Side-chain replacements in a minibinder against an Actinoplanes DUF2267 protein

The site on this DUF2267 domain-containing protein from Actinoplanes mixes arginines with nonpolar side chains across helices and loops. A binder must cover the nonpolar surface while offering partners to any charged or polar groups that it takes out of water. The starting design is a helical minibinder of 93 residues. All structures and outcomes here are computed predictions, not measurements.

Target sequence: MDIADLLAGVQRGARLPGHRESLRVVSGVTGALADVLPSRASELLTPHLPAEVRSRLHGRVRTETPATCRGFLDRITTILYVDEPDNAFLARVVLGQLNTALRVLSPAAFAHLVAPDLRPLLRSGRPAVARTPARSPLLTAQVRVPTVTPAPRTQVA

Starting binder sequence: MSQEELYEEMFEFIEKAEKRAYEVIDEVEDDEEYIQLLILFNFLDTLEDVIENEIENGGEDGAEEIYNKAIEYSKEQQPGAEELVKKGFELIN

Computed backbone of the complex, before any changes:
Amino acid sequence: MDIADLLAGVQRGARLPGHRESLRVVSGVTGALADVLPSRASELLTPHLPAEVRSRLHGRVRTETPATCRGFLDRITTILYVDEPDNAFLARVVLGQLNTALRVLSPAAFAHLVAPDLRPLLRSGRPAVARTPARSPLLTAQVRVPTVTPAPRTQVA
Amino acid sequence: MSQEELYEEMFEFIEKAEKRAYEVIDEVEDDEEYIQLLILFNFLDTLEDVIENEIENGGEDGAEEIYNKAIEYSKEQQPGAEELVKKGFELIN
């Protein structure tokens, strides 16, 4: 993906005044992501980022605890000087554009390396399984029923 | 088997697969295999979501149909998802 397309998408989505602010926002959110992922995942992600973004990612301290949504957003606040709800909004826009642009090693690919409350944000812009807006789950007894499922489809067929 | 029993079996399958994937991913040295496990995790989440949607809508699909729906959703999110998911399952066997 072209860096210009990434920045234009973020500029439009976040209503940013120009290229320099768009690059600052993209680099800040991406840097926060790289900071909270395990170092192996960050090392896999970083080479697939545009060079202009990569050059702004340095001096990171590895964490081994799966990041919570709060921890990730606090990191964005530290880097970009924006508080809630703006830090979450910027994260959704940037991660959504990255998920569109990066095919295999996108933010969504790393969702299980973070705490459950952060996973929806890492999946920004990805299609979700359609949910029927039918009766409220509070009104129905059809709830999740735990059990074993058949073996997955691999070489068996 | 009833739909209720089917869903119970599928959730337990998912739980077992996730447990194995967490065990294997810490030992994998190859980057392609690491990525395949990451994609497998996301597939298992998608599969769980498809099952939950079937429950909410009173669906009557069997396991293979539900699995194939999850594959189709995964293909929209991840190019090459079907092959990557198959490789991920091979790693946890």

Each candidate is made from the current lead, initially the starting design, and compared with it. All replacements are in the binder.

The first candidate combines Phe13Ile in helix 1 with Asp45Ala and Asn53Arg in helix 2, and it ranks worse. Asp45 forms a salt bridge with target Arg123 and a hydrogen bond with target His112, neither of which alanine can make. Arg53 rests against target Val129, giving up asparagine's bond to the target Ala130 backbone. Position 13 has no steady contact, so the lost polar pairings are a likely cause.

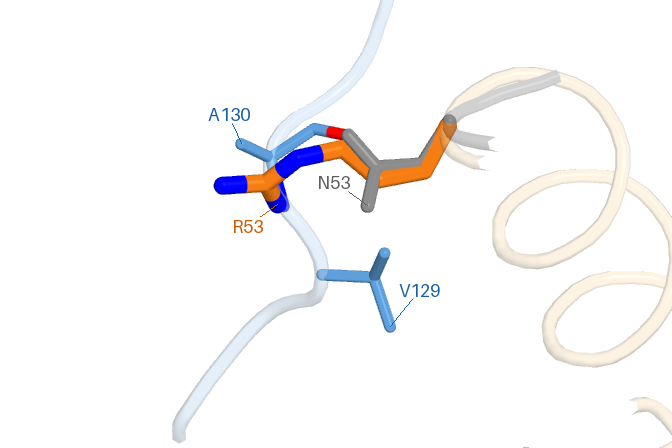
Asn53Arg near target Val129 and Ala130, with the old binder overlaid on the new pose (old side chain gray, new one orange, target residues blue). The close-ups each come from a single predicted structure, whose polar contacts are dashed; some don't hold up in repeat predictions, and the text doesn't count them.

Glu52Tyr with Glu56Asp, both in helix 2, is predicted to be neutral, and the lead is unchanged. The glutamates form salt bridges with target Arg144 and Arg131, respectively. Tyrosine instead lies against target Thr140 and Arg144, while the shorter aspartate only grazes target Thr132. Either these bridges add little or the new packing offsets their loss.

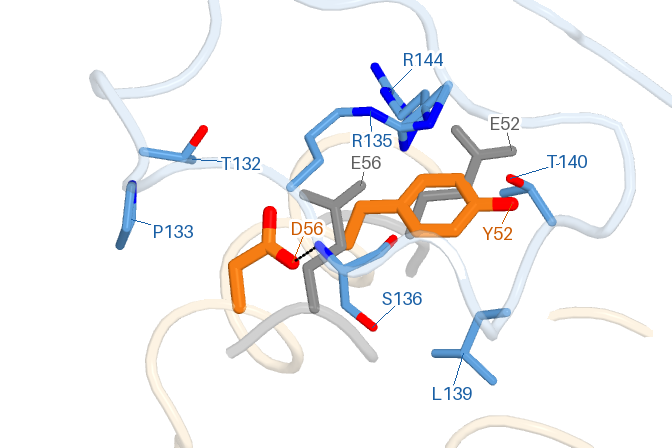
Glu52Tyr and Glu56Asp with target Thr132, Thr140 and Arg144.

A candidate carrying Met10Trp, Glu52Val and Asn53Tyr ranks about the same and is not kept. Position 10, in helix 1, has no lasting target contact. Val52 loses the bridge to target Arg144, and Tyr53 exchanges a hydrogen bond for packing at target Ala130. This end of helix 2 appears tolerant of change.

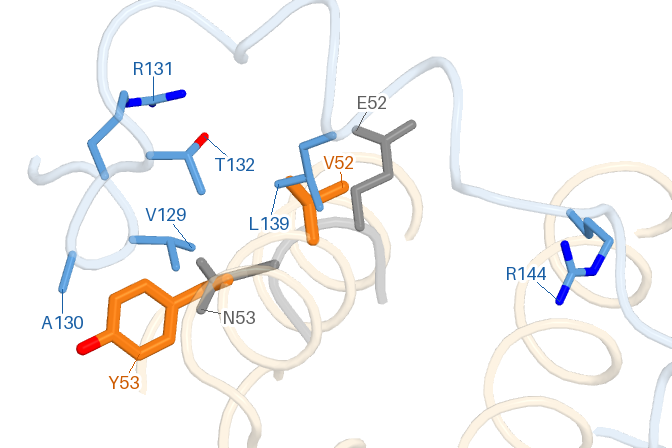
Asn53Tyr and Glu52Val with target Val129, Ala130 and Arg144.

Leu47Trp in helix 2 and Glu76Lys in helix 3 together rank better, and this candidate becomes the current lead. Lys76 settles against target Pro127, which glutamate hardly reaches, plausibly because lysine's longer hydrocarbon stem suits the proline ring. Neither residue at position 47 contacts the target steadily, though tryptophan could act through the binder's fold. The pose shifts, and the gain comes despite the loss of the Glu52 bridge and the Asn53 hydrogen bond.

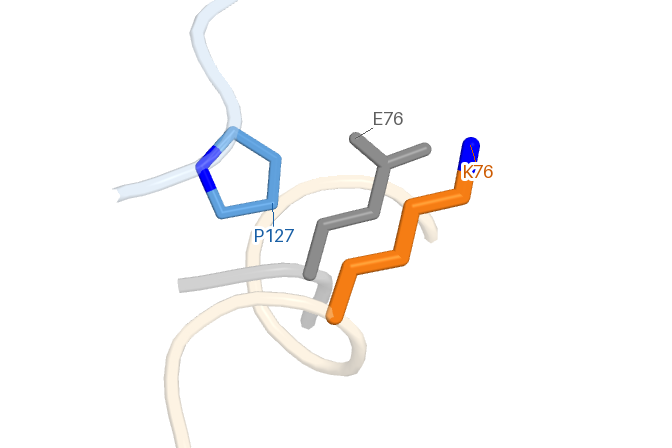
Glu76Lys beside target Pro127.

With Ile35Asn in helix 2 and Lys76Arg in helix 3, the modelled interaction gets much weaker. Asn35 still meets target Leu105, but sets a polar amide where two hydrocarbon side chains were paired. Arg76 loses contact with target Pro127, and binder Asn42 loses its hydrogen bond to target Arg123. Either replacement could be responsible.

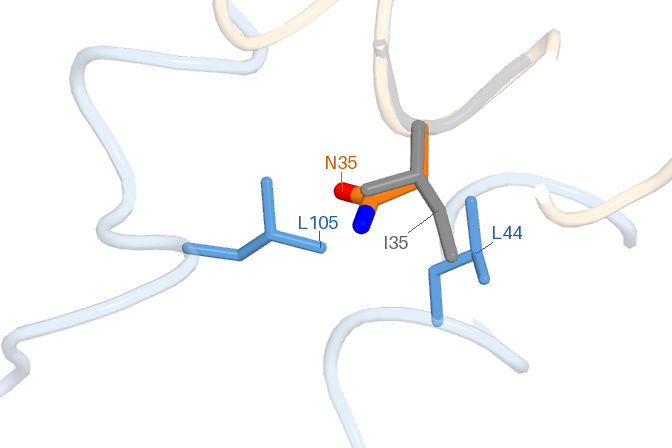
Ile35Asn near target Leu44 and Leu105, with the old binder overlaid on the new pose.

The combination of Val28Glu, Glu56Leu and Tyr73Gln ranks far worse, and the binder cannot be placed reliably. In the lead, the backbone of loop residue Val28 bonds to target Arg40, Glu56 only brushes target Thr132, and Tyr73 in helix 3 covers target Ala128 and Val129. Losing that nonpolar cover is one plausible explanation.

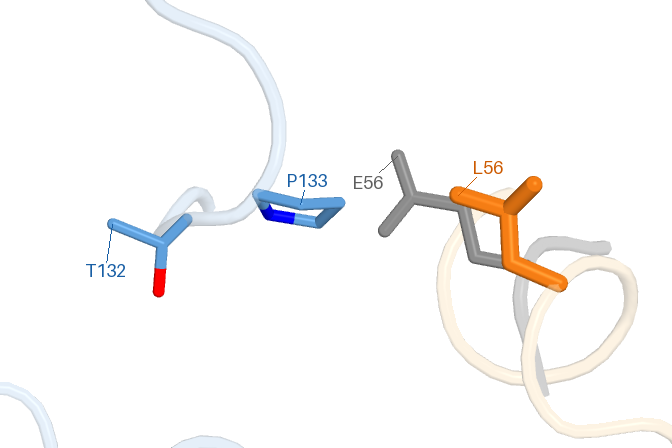
Glu56Leu near target Thr132 and Pro133, with the candidate overlaid on the earlier pose.

Asp45Glu, Tyr73Lys and Gln78Asp are jointly predicted to be strongly deleterious. No dependable pose emerges, so only the old contacts offer clues. Glutamate may be too long for the place of Asp45 at target His112 and Arg123, and lysine brings charge to a position facing target Ala128 and Val129. Aspartate also cannot donate hydrogen bonds as loop residue Gln78 can to the backbone of target Arg103 and Val104.

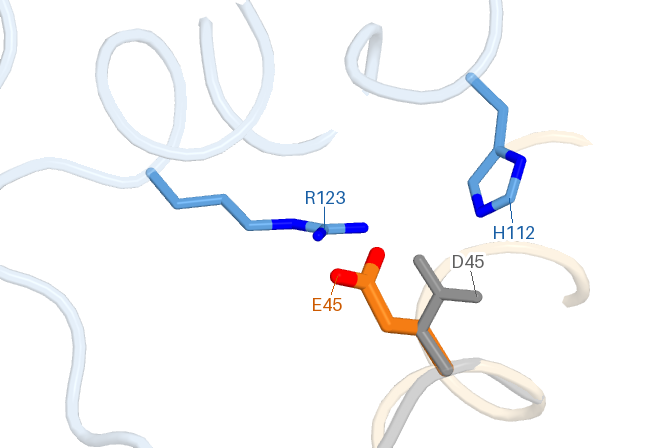
Asp45Glu near target His112 and Arg123, with the candidate overlaid on the earlier pose.

Introducing Val28His, Asp31Thr and Asp49Met is expected to hurt greatly, and leaves the binder's position uncertain. Asp31, early in helix 2, pairs with target Arg40 and touches target Leu44, while Asp49 lies against target Val129. Removing two acids opposite an arginine-rich surface is probably costly, although histidine might also disturb the loop that bonds to target Arg40.

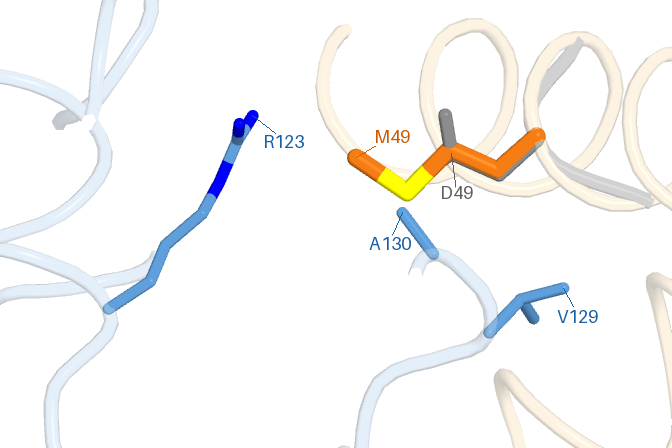
Asp49Met near target Arg123, Val129 and Ala130, with the candidate overlaid on the earlier pose.

The candidate with Tyr34Gly, Ile39Thr and Asp45Gln, all in helix 2, ranks far worse. Glycine removes the ring lying against target Arg40 and Leu44, and glutamine removes the charge paired with target Arg123. The binder adopts a different pose, with Gln45 against target His48 and position 39 moved from near target Val104 and Ala109 toward Leu44. The lost contacts probably help set its orientation.

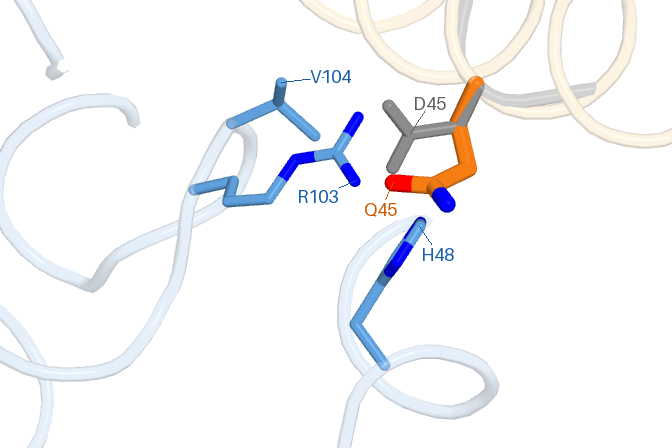
Asp45Gln with target His48, Arg103 and Val104, the old binder overlaid on the new pose.

Leu38Glu, Tyr73Glu and Gln77Lys together are predicted to be very harmful, and yield no trustworthy pose. In the lead, Leu38 in helix 2 sits against target Phe110 and Leu113, and Gln77 in helix 3 engages target Arg126 and Pro127. That arrangement would now put two carboxylates on nonpolar patches and a lysine beside an arginine, any of which could be unfavorable.

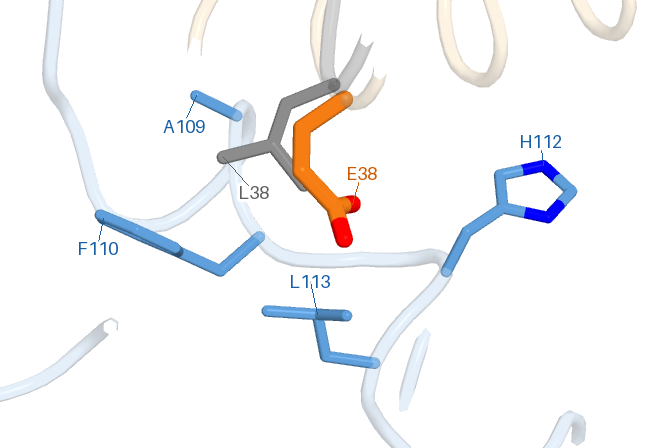
Leu38Glu near target Phe110 and Leu113, with the candidate overlaid on the earlier pose.

Pairing Leu38Pro with Thr46Val makes the modelled interaction much weaker. Pro38 touches target Ala109 and Phe110 but no longer Leu113, while position 46 stays at the fringe of target Val129. Binder Asn42 loses its hydrogen bonds to target Ala108 and Arg123, and Lys76 leaves target Pro127. Proline lacks a backbone amide hydrogen and may distort helix 2, which would explain the wider damage.

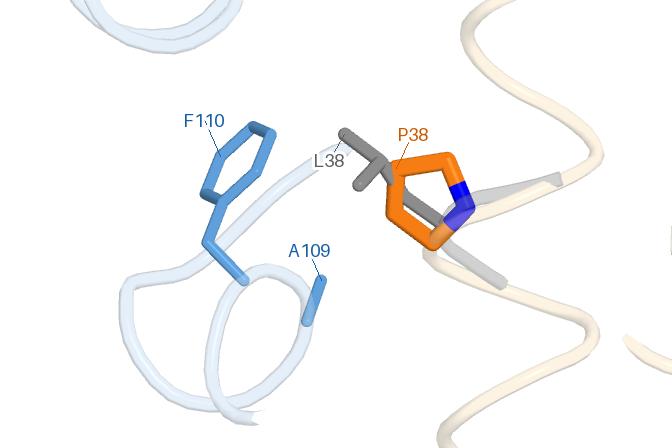
Leu38Pro near target Ala109 and Phe110, with the old binder overlaid on the new pose.

Phe41Tyr with Asp45Asn, both in helix 2, ranks worse. Either ring at position 41 lies against target His112. Asn45 has nearly the shape of aspartate but no charge, so the salt bridge with target Arg123 becomes a hydrogen bond, and its contact with target His112 disappears. Neighboring hydrogen bonds also rearrange. The result suggests that the charge matters, although Tyr41 may contribute.

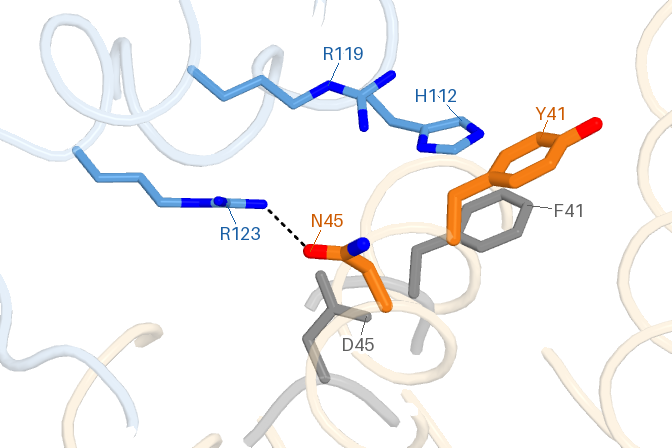
Asp45Asn and Phe41Tyr with target His112, Arg119 and Arg123.

Tyr34Phe, Gln78Thr and Pro79Val are together predicted to be beneficial, and all three pass into the current lead. Phe34 keeps the contacts with target Arg40 and Leu44, suggesting that the hydroxyl is dispensable. In the loop after helix 3, Thr78 stays against target Val104 but gives up glutamine's hydrogen bonds. Val79, which unlike proline has an amide hydrogen, gains a backbone-to-backbone bond with target Arg103. The backbone of binder Asp30 also picks up target Arg40. No single replacement can be given the credit.

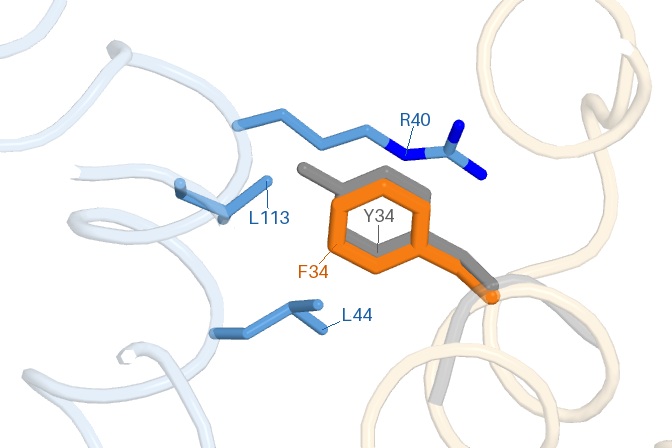
Tyr34Phe near target Arg40, Leu44 and Leu113, with the old binder overlaid on the new pose.

Glu18Val, Leu38Met and Thr46Leu, taken together, are expected to hurt. Val18 in helix 1 loses a glancing contact with target His112, and Leu46 remains marginal at target Val129. Met38 meets target Phe110 and Leu113 just as leucine does. The contacts do not clearly explain the decline, though flexible methionine may fit less well.

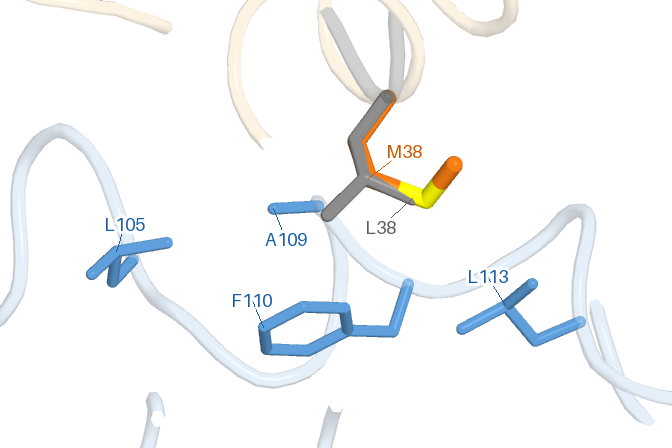
Leu38Met among target Leu105, Ala109, Phe110 and Leu113.

With Asn42Ile and Gln77Glu, the modelled interaction gets weaker. Ile42 touches target Ala109 but cannot reproduce asparagine's hydrogen bonds to target Arg123 and the Ala108 backbone. Glu77 gains a salt bridge with target Arg126 while losing the bond to the target Pro127 backbone, and binder Asp49 loses a bridge to target Arg131. The new charge pair apparently does not repay these losses.

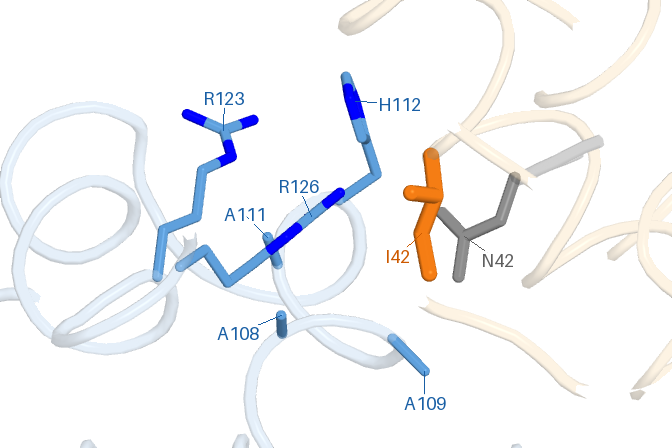
Asn42Ile with target Ala108, Ala109, Arg123 and Arg126.

A candidate bearing Glu18His, Ile35Met and Tyr73Trp ranks far worse. His18 makes fuller contact with target His112, and Met35 stays on target Leu105. Trp73, however, loses tyrosine's hold on target Ala128, Val129 and Ala130, and binder Glu56 parts from target Arg131. The larger ring may not fit this loop, although the changed shape at position 35 could also matter.

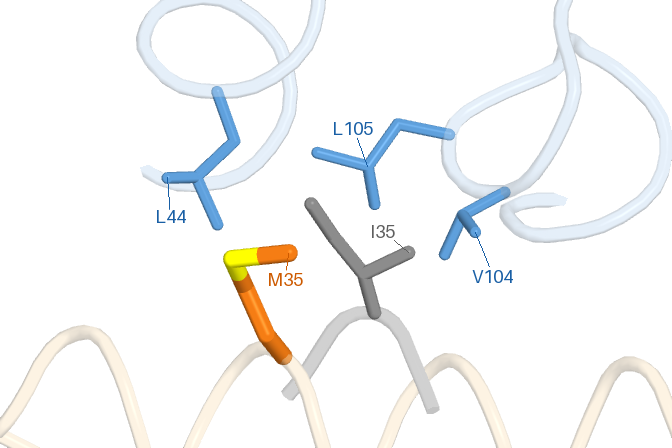
Ile35Met with target Leu44, Val104 and Leu105.

Glu56Asp with Tyr73Ile is predicted to be harmless but brings no gain, so the lead stays. Asp56 loses the bridge to target Arg131 and only skims Arg135. Ile73 keeps the packing against target Ala128 and Val129 without the hydrogen bond to Ala130. Nonpolar contact of suitable size therefore seems more important at position 73 than the hydroxyl or the ring.

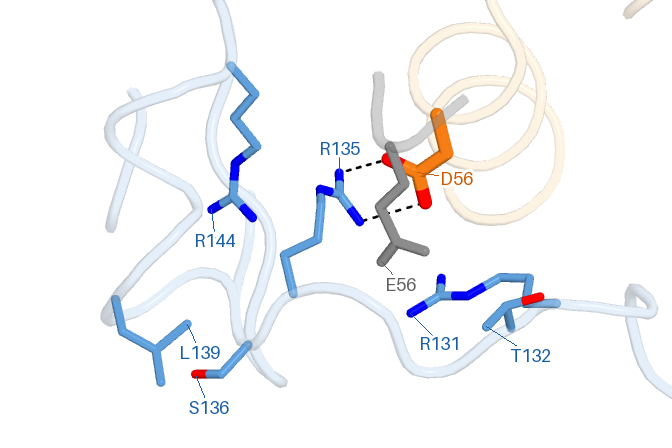
Glu56Asp with target Arg131, Thr132 and Arg135.

Tyr22Glu in helix 1, combined with Glu56Asp, ranks about the same and is not carried forward. Glu22 preserves the hydrogen bond to target His112, and here Asp56 does reach target Arg131, although binder Asp49 loses it. Binder Asp45 lets go of target His112 while retaining Arg123, which suggests that the salt bridge is its more important role.

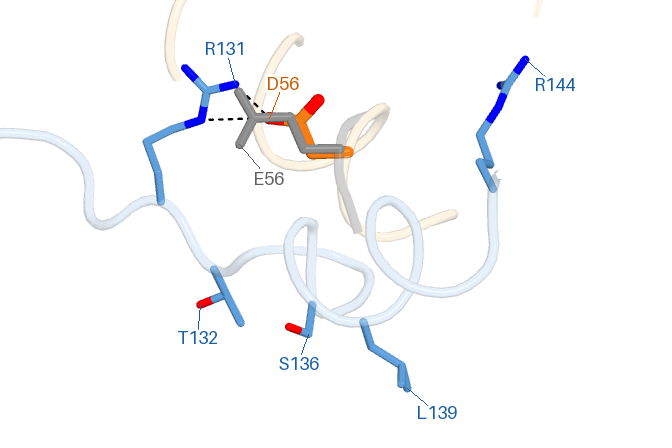
Glu56Asp with target Arg131, Thr132 and Ser136.

The best design overall carries Tyr34Phe, Leu47Trp, Glu76Lys, Gln78Thr and Pro79Val. It ranks far better than the starting design, and its interface is predicted with confidence.

Final binder sequence: MSQEELYEEMFEFIEKAEKRAYEVIDEVEDDEEFIQLLILFNFLDTWEDVIENEIENGGEDGAEEIYNKAIEYSKKQTVGAEELVKKGFELIN

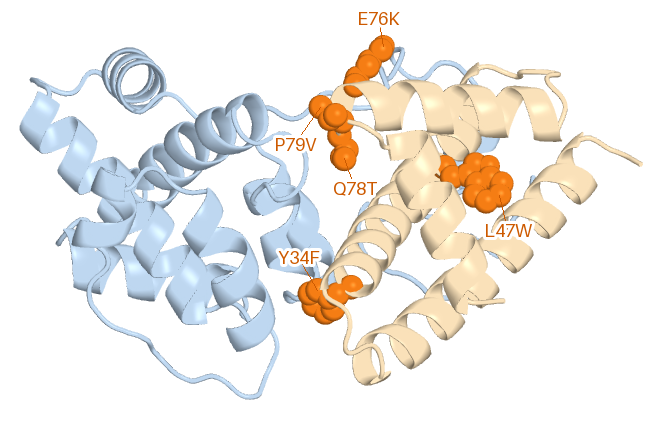
The whole final complex, with the target pale blue, the binder pale orange and the side chains that differ from the start as orange spheres.

The predictions favor a binder whose helix 2 carries most of the interface, though every preference is inferred from replacements made in groups. Its nonpolar contacts call for an aromatic ring at position 34 against target Arg40 and Leu44, isoleucine at 35 against target Leu105, and leucine at 38 against target Phe110 and Leu113. Its polar contacts call for aspartates at 31 and 45, paired with target Arg40 and Arg123, and asparagine at 42, linking target Arg123 with the Ala108 backbone.

Along the target's loops, the predictions favor tyrosine or isoleucine at binder position 73 and glutamine at 77. They also favor Lys76 together with Trp47, and Thr78 and Val79 together with Phe34, an arrangement that lets the binder backbone bond to target Arg103. Binder positions 22, 52 and 56 allow some latitude. The changes to avoid are polar or charged groups at positions 35, 38 and 73, proline or glycine in the contact face of helix 2, tryptophan at 73, and any change in the charge or length of Asp45. Even methionine at 35 or 38 appears only in candidates that rank worse, so shape is likely to matter as well as nonpolar character.